Client: The target is an HTH cro/C1-type domain-containing protein from Paracoccaceae: MAKLNKYLEAAKLGQAVFSESIGVTQATVSRLARGKMVPSLELALAIEVVTNGAVPVSSWVTPQPANPSSDIIQEAS

The starting nanobody, numbered sequentially: EVQLVESGGGVVQPGGSLRLSCVASRISSSIGTMAWYRQTPGNQRDWLATILRNGGADYADSVKGRFTVSRDNAKNTVYLQMNSLRPEDTALYYCRDVNTDYWGQGTLVTVSS

Consultant: Every structure and outcome here is a computed prediction, with no laboratory measurement behind it.

Client: Would T50->D bind better or worse than the starting design, our template?

Consultant: Far worse, by prediction. The binder's T50, in CDR2, hydrogen-bonds to the backbone of target A11 and rests against A11 and L13. Aspartate yields no reliable binding pose, probably because a charge is costly beside these nonpolar side chains.

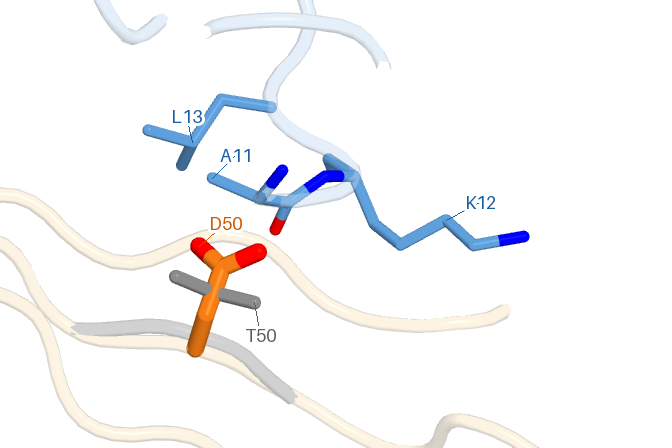
T50->D overlaid on the template's pose near target A11, K12 and L13, with the old side chain gray, the new one orange and target residues blue. Dashes in these pictures mark polar contacts in a single prediction; a bond that most other predictions lack is treated as absent in the text.

Client: Can T33->L/R96->F be regarded as beneficial?

Consultant: No, it is predicted to be very detrimental. T33 in CDR1 hydrogen-bonds to target Y7, and R96 in CDR3 to the backbone of target A10. Neither replacement side chain can make those bonds, and the pose becomes uncertain. The blame can't be apportioned.

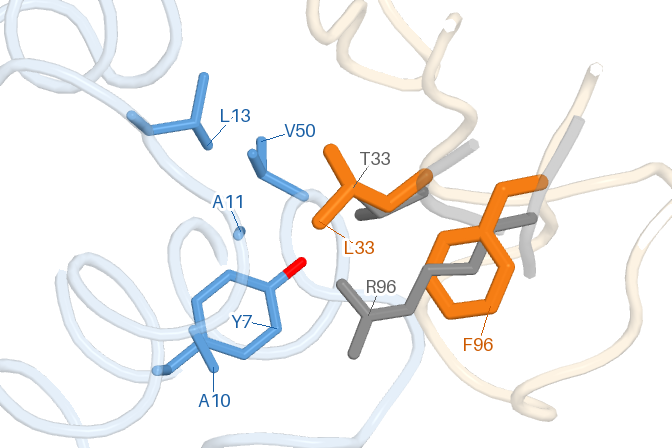
T33->L/R96->F near target Y7, A10 and A11.

Client: Is L52->R worth it?

Consultant: Probably not; predicted binding falls steeply. L52 in CDR2 nestles against target L13 and V50. Arginine leaves no convincing pose, and its length and charge likely suit that hydrophobic patch poorly.

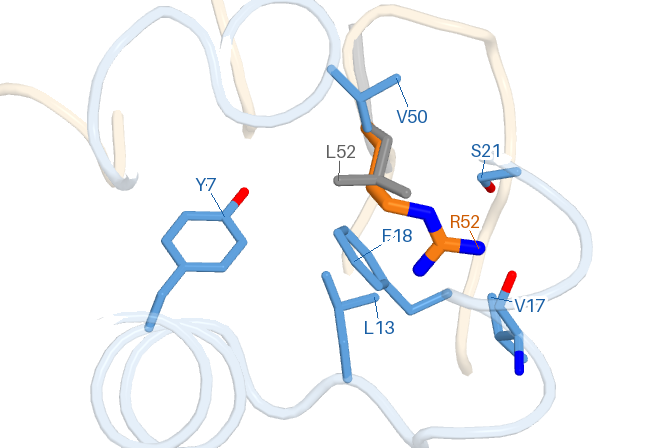
L52->R overlaid on the template's pose near target L13 and V50.

Client: Does T33->I undermine what the template does well?

Consultant: Yes, severely, in the model. Isoleucine trades the hydrogen bond to target Y7 for packing against Y7 and T51. Either the lost bond or the added bulk could be responsible.

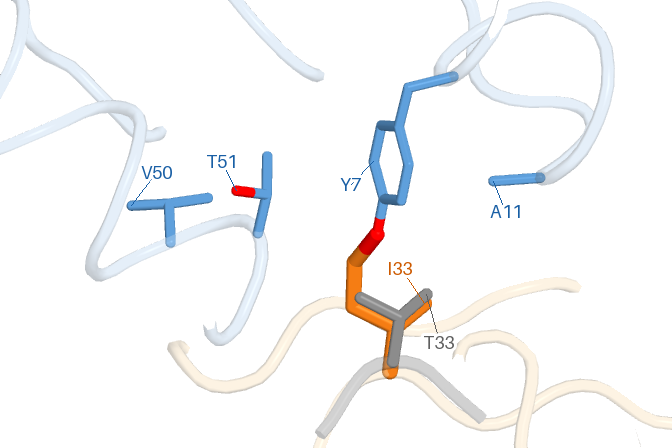
T33->I beside target Y7 and T51.

Client: Would S30->H/L52->Y bind better or worse?

Consultant: Much worse, computationally, with no dependable pose. S30 in CDR1 only grazes target N52, while L52 fits against target L13 and V50. Tyrosine may overfill that spot, but this candidate doesn't separate the substitutions.

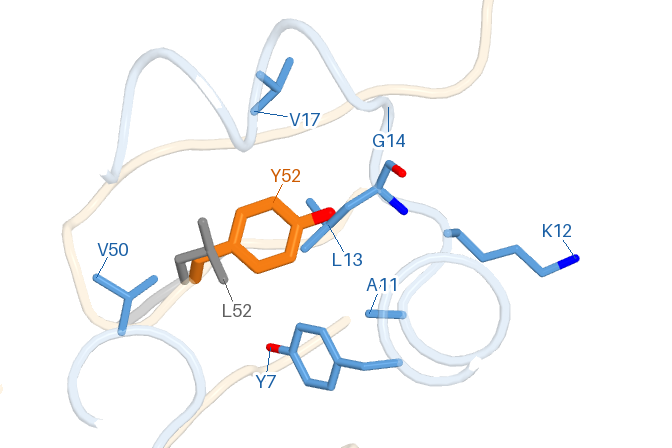
L52->Y overlaid on the template's pose near target L13, V17 and V50.

Client: Would D58->H be beneficial?

Consultant: No, a large loss is expected. D58 in CDR2 lies against target L13 and V17 and hydrogen-bonds to the backbone of G14. With histidine, the model finds no trustworthy arrangement. A compact carboxylate may be the better partner for that loop's backbone NH.

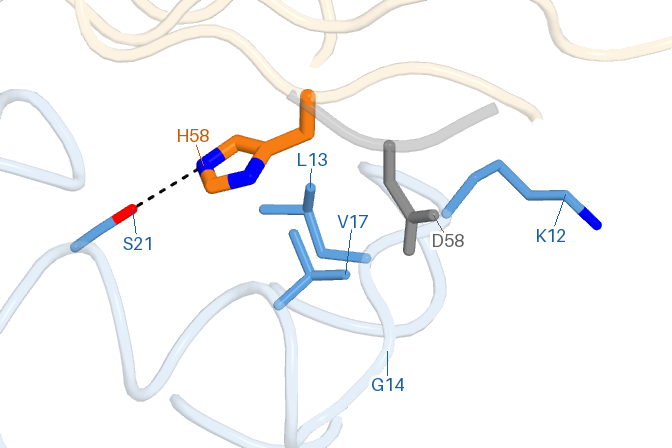
D58->H near target L13, G14 and V17.

Client: I'm thinking about L52->P. Worth it?

Consultant: Probably not; modelled binding drops sharply. Proline keeps the contact with target L13 but loses V50, and binder N54 loses its hydrogen bond to target S21. Binder T33 and V98 gain packing on target Y7 and A10, without making up the loss. Proline is probably too short to span the patch, and may distort CDR2.

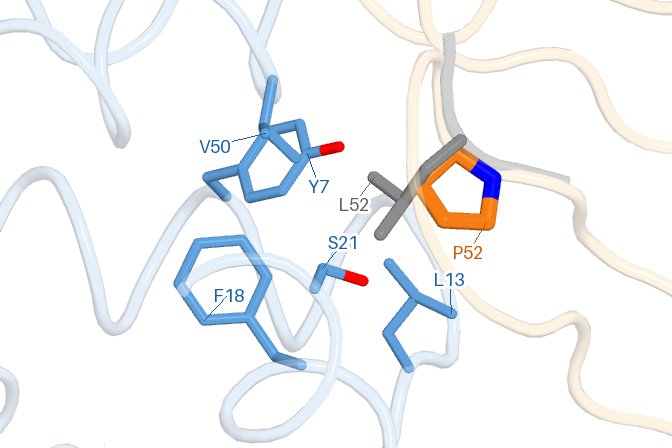
L52->P near target L13, S21 and V50.

Client: Does G56->Y undermine the template?

Consultant: No, it builds on it, with better predicted binding. G56 in CDR2 merely brushes target V17 and S21. Tyrosine lies against E20 and S21, and binder N54 gains contact with target V50. The ring seems to cover helix surface that glycine leaves bare. This candidate becomes the template.

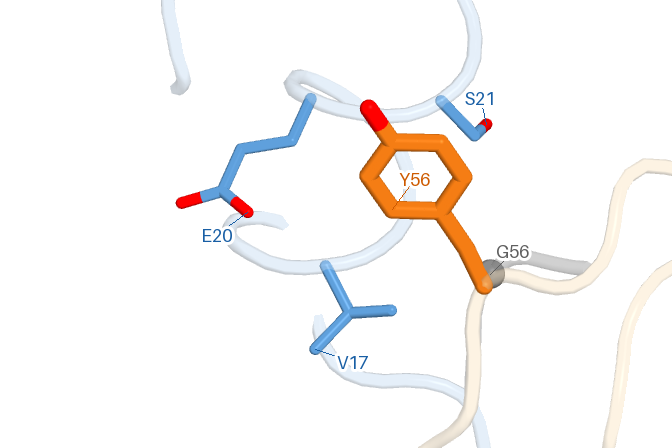
G56->Y beside target V17, E20 and S21.

Client: Would D58->L bind better or worse than that template?

Consultant: The prediction is far worse, with no credible pose. Leucine might suit target V17, which D58 touches, but its side chain can't hydrogen-bond to the G14 backbone. Hydrophobic contact alone seems insufficient here.

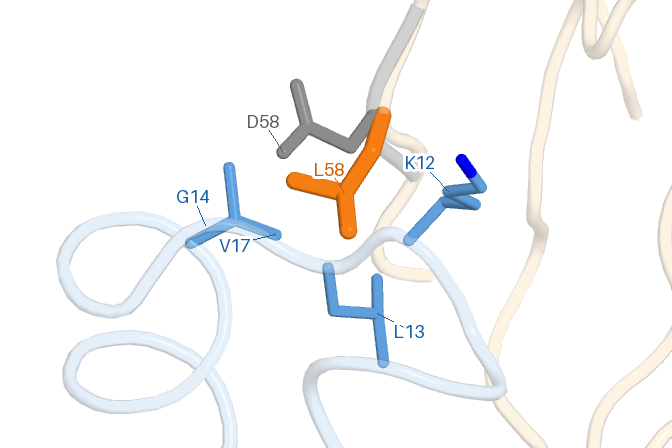
D58->L overlaid on the template's pose near target G14 and V17.

Client: Can N99->G be counted as beneficial?

Consultant: No, it is computed to be highly detrimental. N99 in CDR3 hydrogen-bonds to the backbone of target T51 and N52, while glycine keeps no lasting contact. The amide likely anchors CDR3 where that target helix ends.

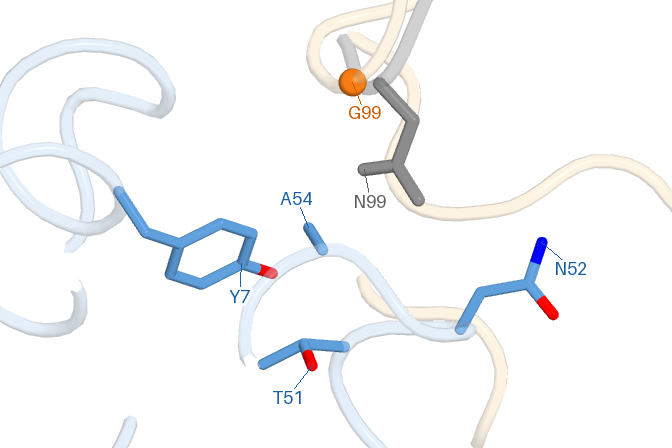
N99->G near target T51 and N52.

Client: Is D58->S worth making?

Consultant: Probably not; a big fall in binding is predicted. Serine touches target L13 but gives up the G14 bond and the V17 contact, and binder N54 loses target V50. Though polar, serine is uncharged and perhaps too short to stand in for aspartate.

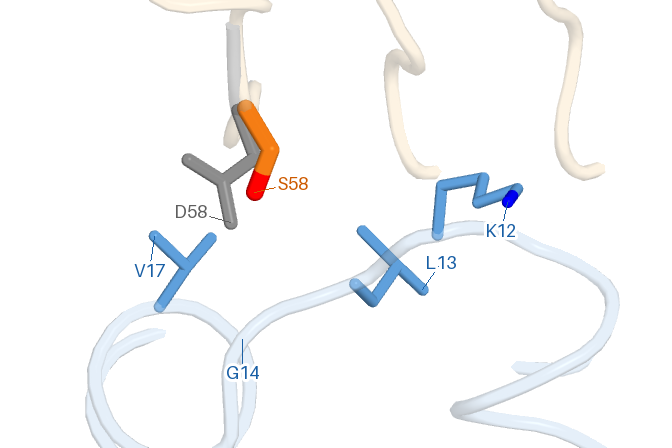
D58->S near target L13, G14 and V17.

Client: Does T33->A undermine the template?

Consultant: No, it improves predicted binding. Alanine gives up the hydrogen bond and only skims target Y7. However, binder L52 now packs against Y7, and the binder's S30 backbone hydrogen-bonds to target N52. So the T33 bond is dispensable, and isoleucine's problem was probably bulk: a smaller residue may let the surfaces settle closer. A33 joins the template.

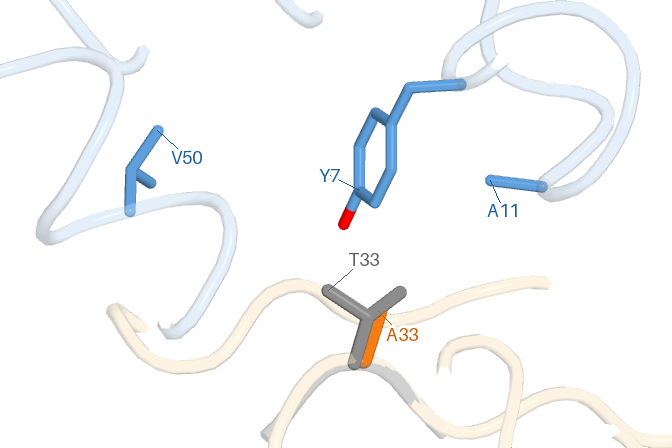
T33->A near target Y7, A11 and V50.

Client: Would N54->M/Y56->L bind better or worse?

Consultant: Better, the model predicts. In CDR2, N54 hydrogen-bonds to the backbone of target S21 and touches V50; methionine simply packs against S21. Leucine keeps tyrosine's contacts with target E20 and S21. Binder S30 and R53 lose hydrogen bonds to target N52, and binder L52 loses target Y7. These contacts don't explain the gain, and neither substitution can take the credit alone. Both enter the template.

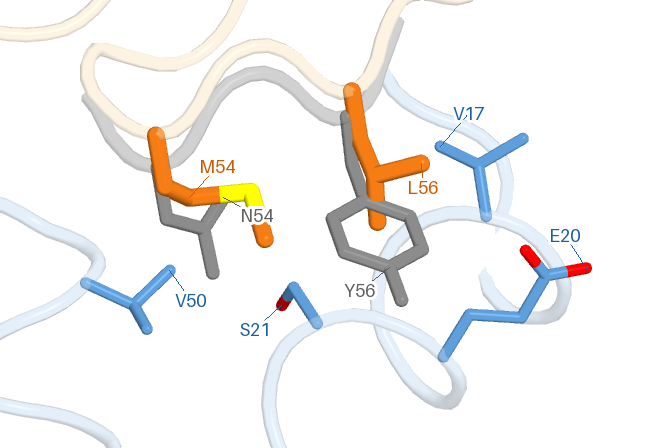
N54->M/Y56->L beside target E20, S21 and V50.

Client: Is G32->N/N99->Y beneficial?

Consultant: No, it is predicted to do great harm, leaving the pose unresolved. G32 in CDR1 hardly reaches target N52, while N99 bonds to the backbone of T51 and N52. Losing that amide would fit the N99->G result, though G32->N may contribute.

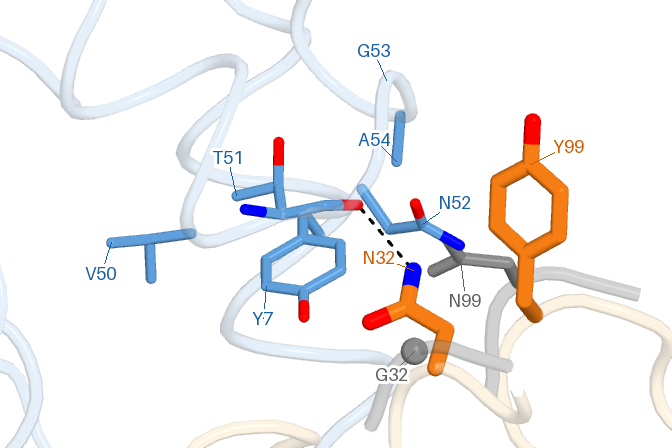
G32->N/N99->Y near target Y7, T51 and N52.

Client: Is D58->S worth it on the current template?

Consultant: Probably not; expected binding again falls a long way. Serine hydrogen-bonds to the backbone of target K12, in place of aspartate's contacts with G14 and V17. Binder S30 gains bonds to target N52, but binder L52 loses target V50. A neighbouring backbone bond apparently can't replace the one to G14.

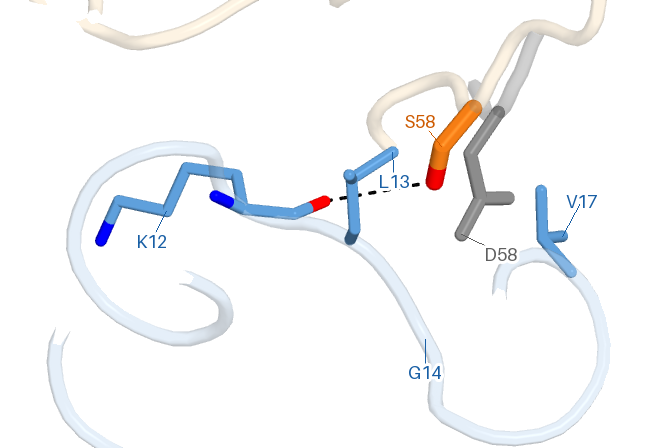
D58->S near target K12, G14 and V17.

Client: Does A33->K undermine the template?

Consultant: Yes, badly, by prediction. Alanine sits lightly by target Y7 and N52, whereas lysine gives no stable pose. A long, charged side chain probably has no room here, consistent with isoleucine's result.

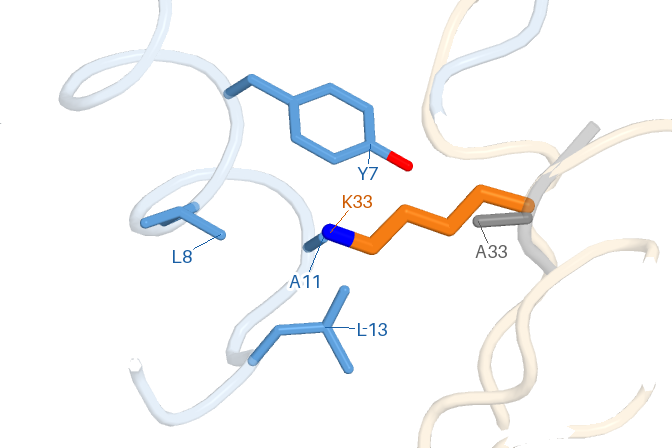
A33->K overlaid on the template's pose near target Y7, A11 and L13.

Client: Would D58->P bind better or worse?

Consultant: Far worse, in the computation, with no well-defined pose. D58 holds the target's G14 backbone and touches V17. Like leucine, proline offers no side-chain hydrogen bond, and it may also strain the binder's backbone.

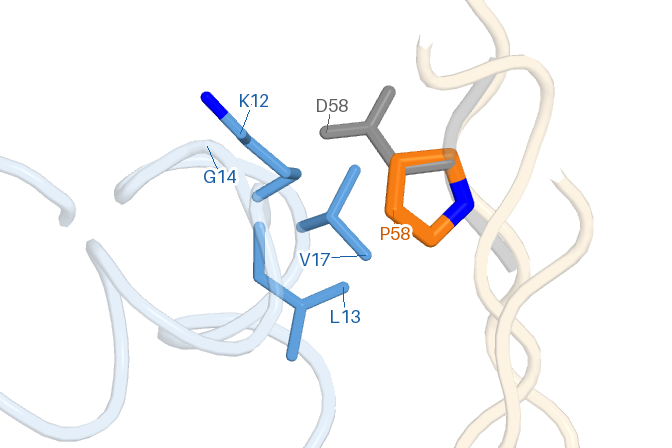
D58->P overlaid on the template's pose near target G14 and V17.

Client: Which design comes out best overall?

Consultant: The current template, carrying T33->A/N54->M/G56->L. It is predicted to bind far better than the starting design, with a confidently modelled interface.

Its sequence: EVQLVESGGGVVQPGGSLRLSCVASRISSSIGAMAWYRQTPGNQRDWLATILRMGLADYADSVKGRFTVSRDNAKNTVYLQMNSLRPEDTALYYCRDVNTDYWGQGTLVTVSS

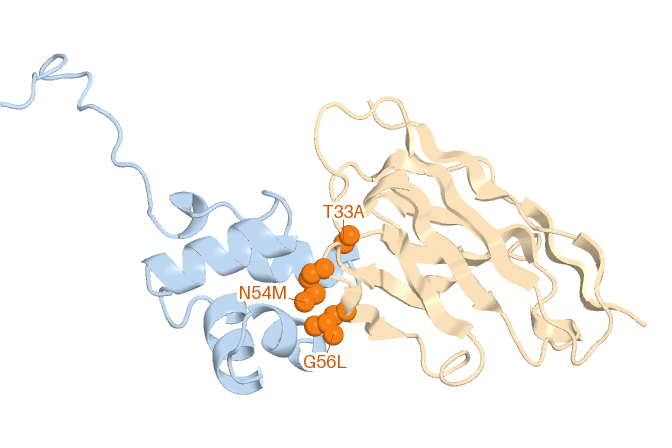
The whole final complex, with the target pale blue, the binder pale orange and side chains that differ from the start as orange spheres.

Client: What does this target want from a binder?

Consultant: The predictions favor hydrogen bonds to its backbone, set around a snug hydrophobic patch. Binder D58 bonds to target G14, T50 to A11, and N99 to T51 and N52. Every replacement tried for those three greatly lowers predicted binding. Binder L52 covers target L13 and V50, where a medium-sized aliphatic side chain seems best.

Binder R96 also bonds to the backbone of target A10, but is never changed alone. Binder W47, R53 and V98 pack against target K12, N52 and A10 with A11, respectively, and remain untested.

The modelled gains come from a small residue at binder position 33, facing target Y7, and from sizeable side chains along the target helix at E20 and S21: tyrosine at 56, or better, leucine there paired with methionine at 54. The predictions argue against bulk at 33, aspartate at 50, arginine or proline at 52, and giving up D58 or N99.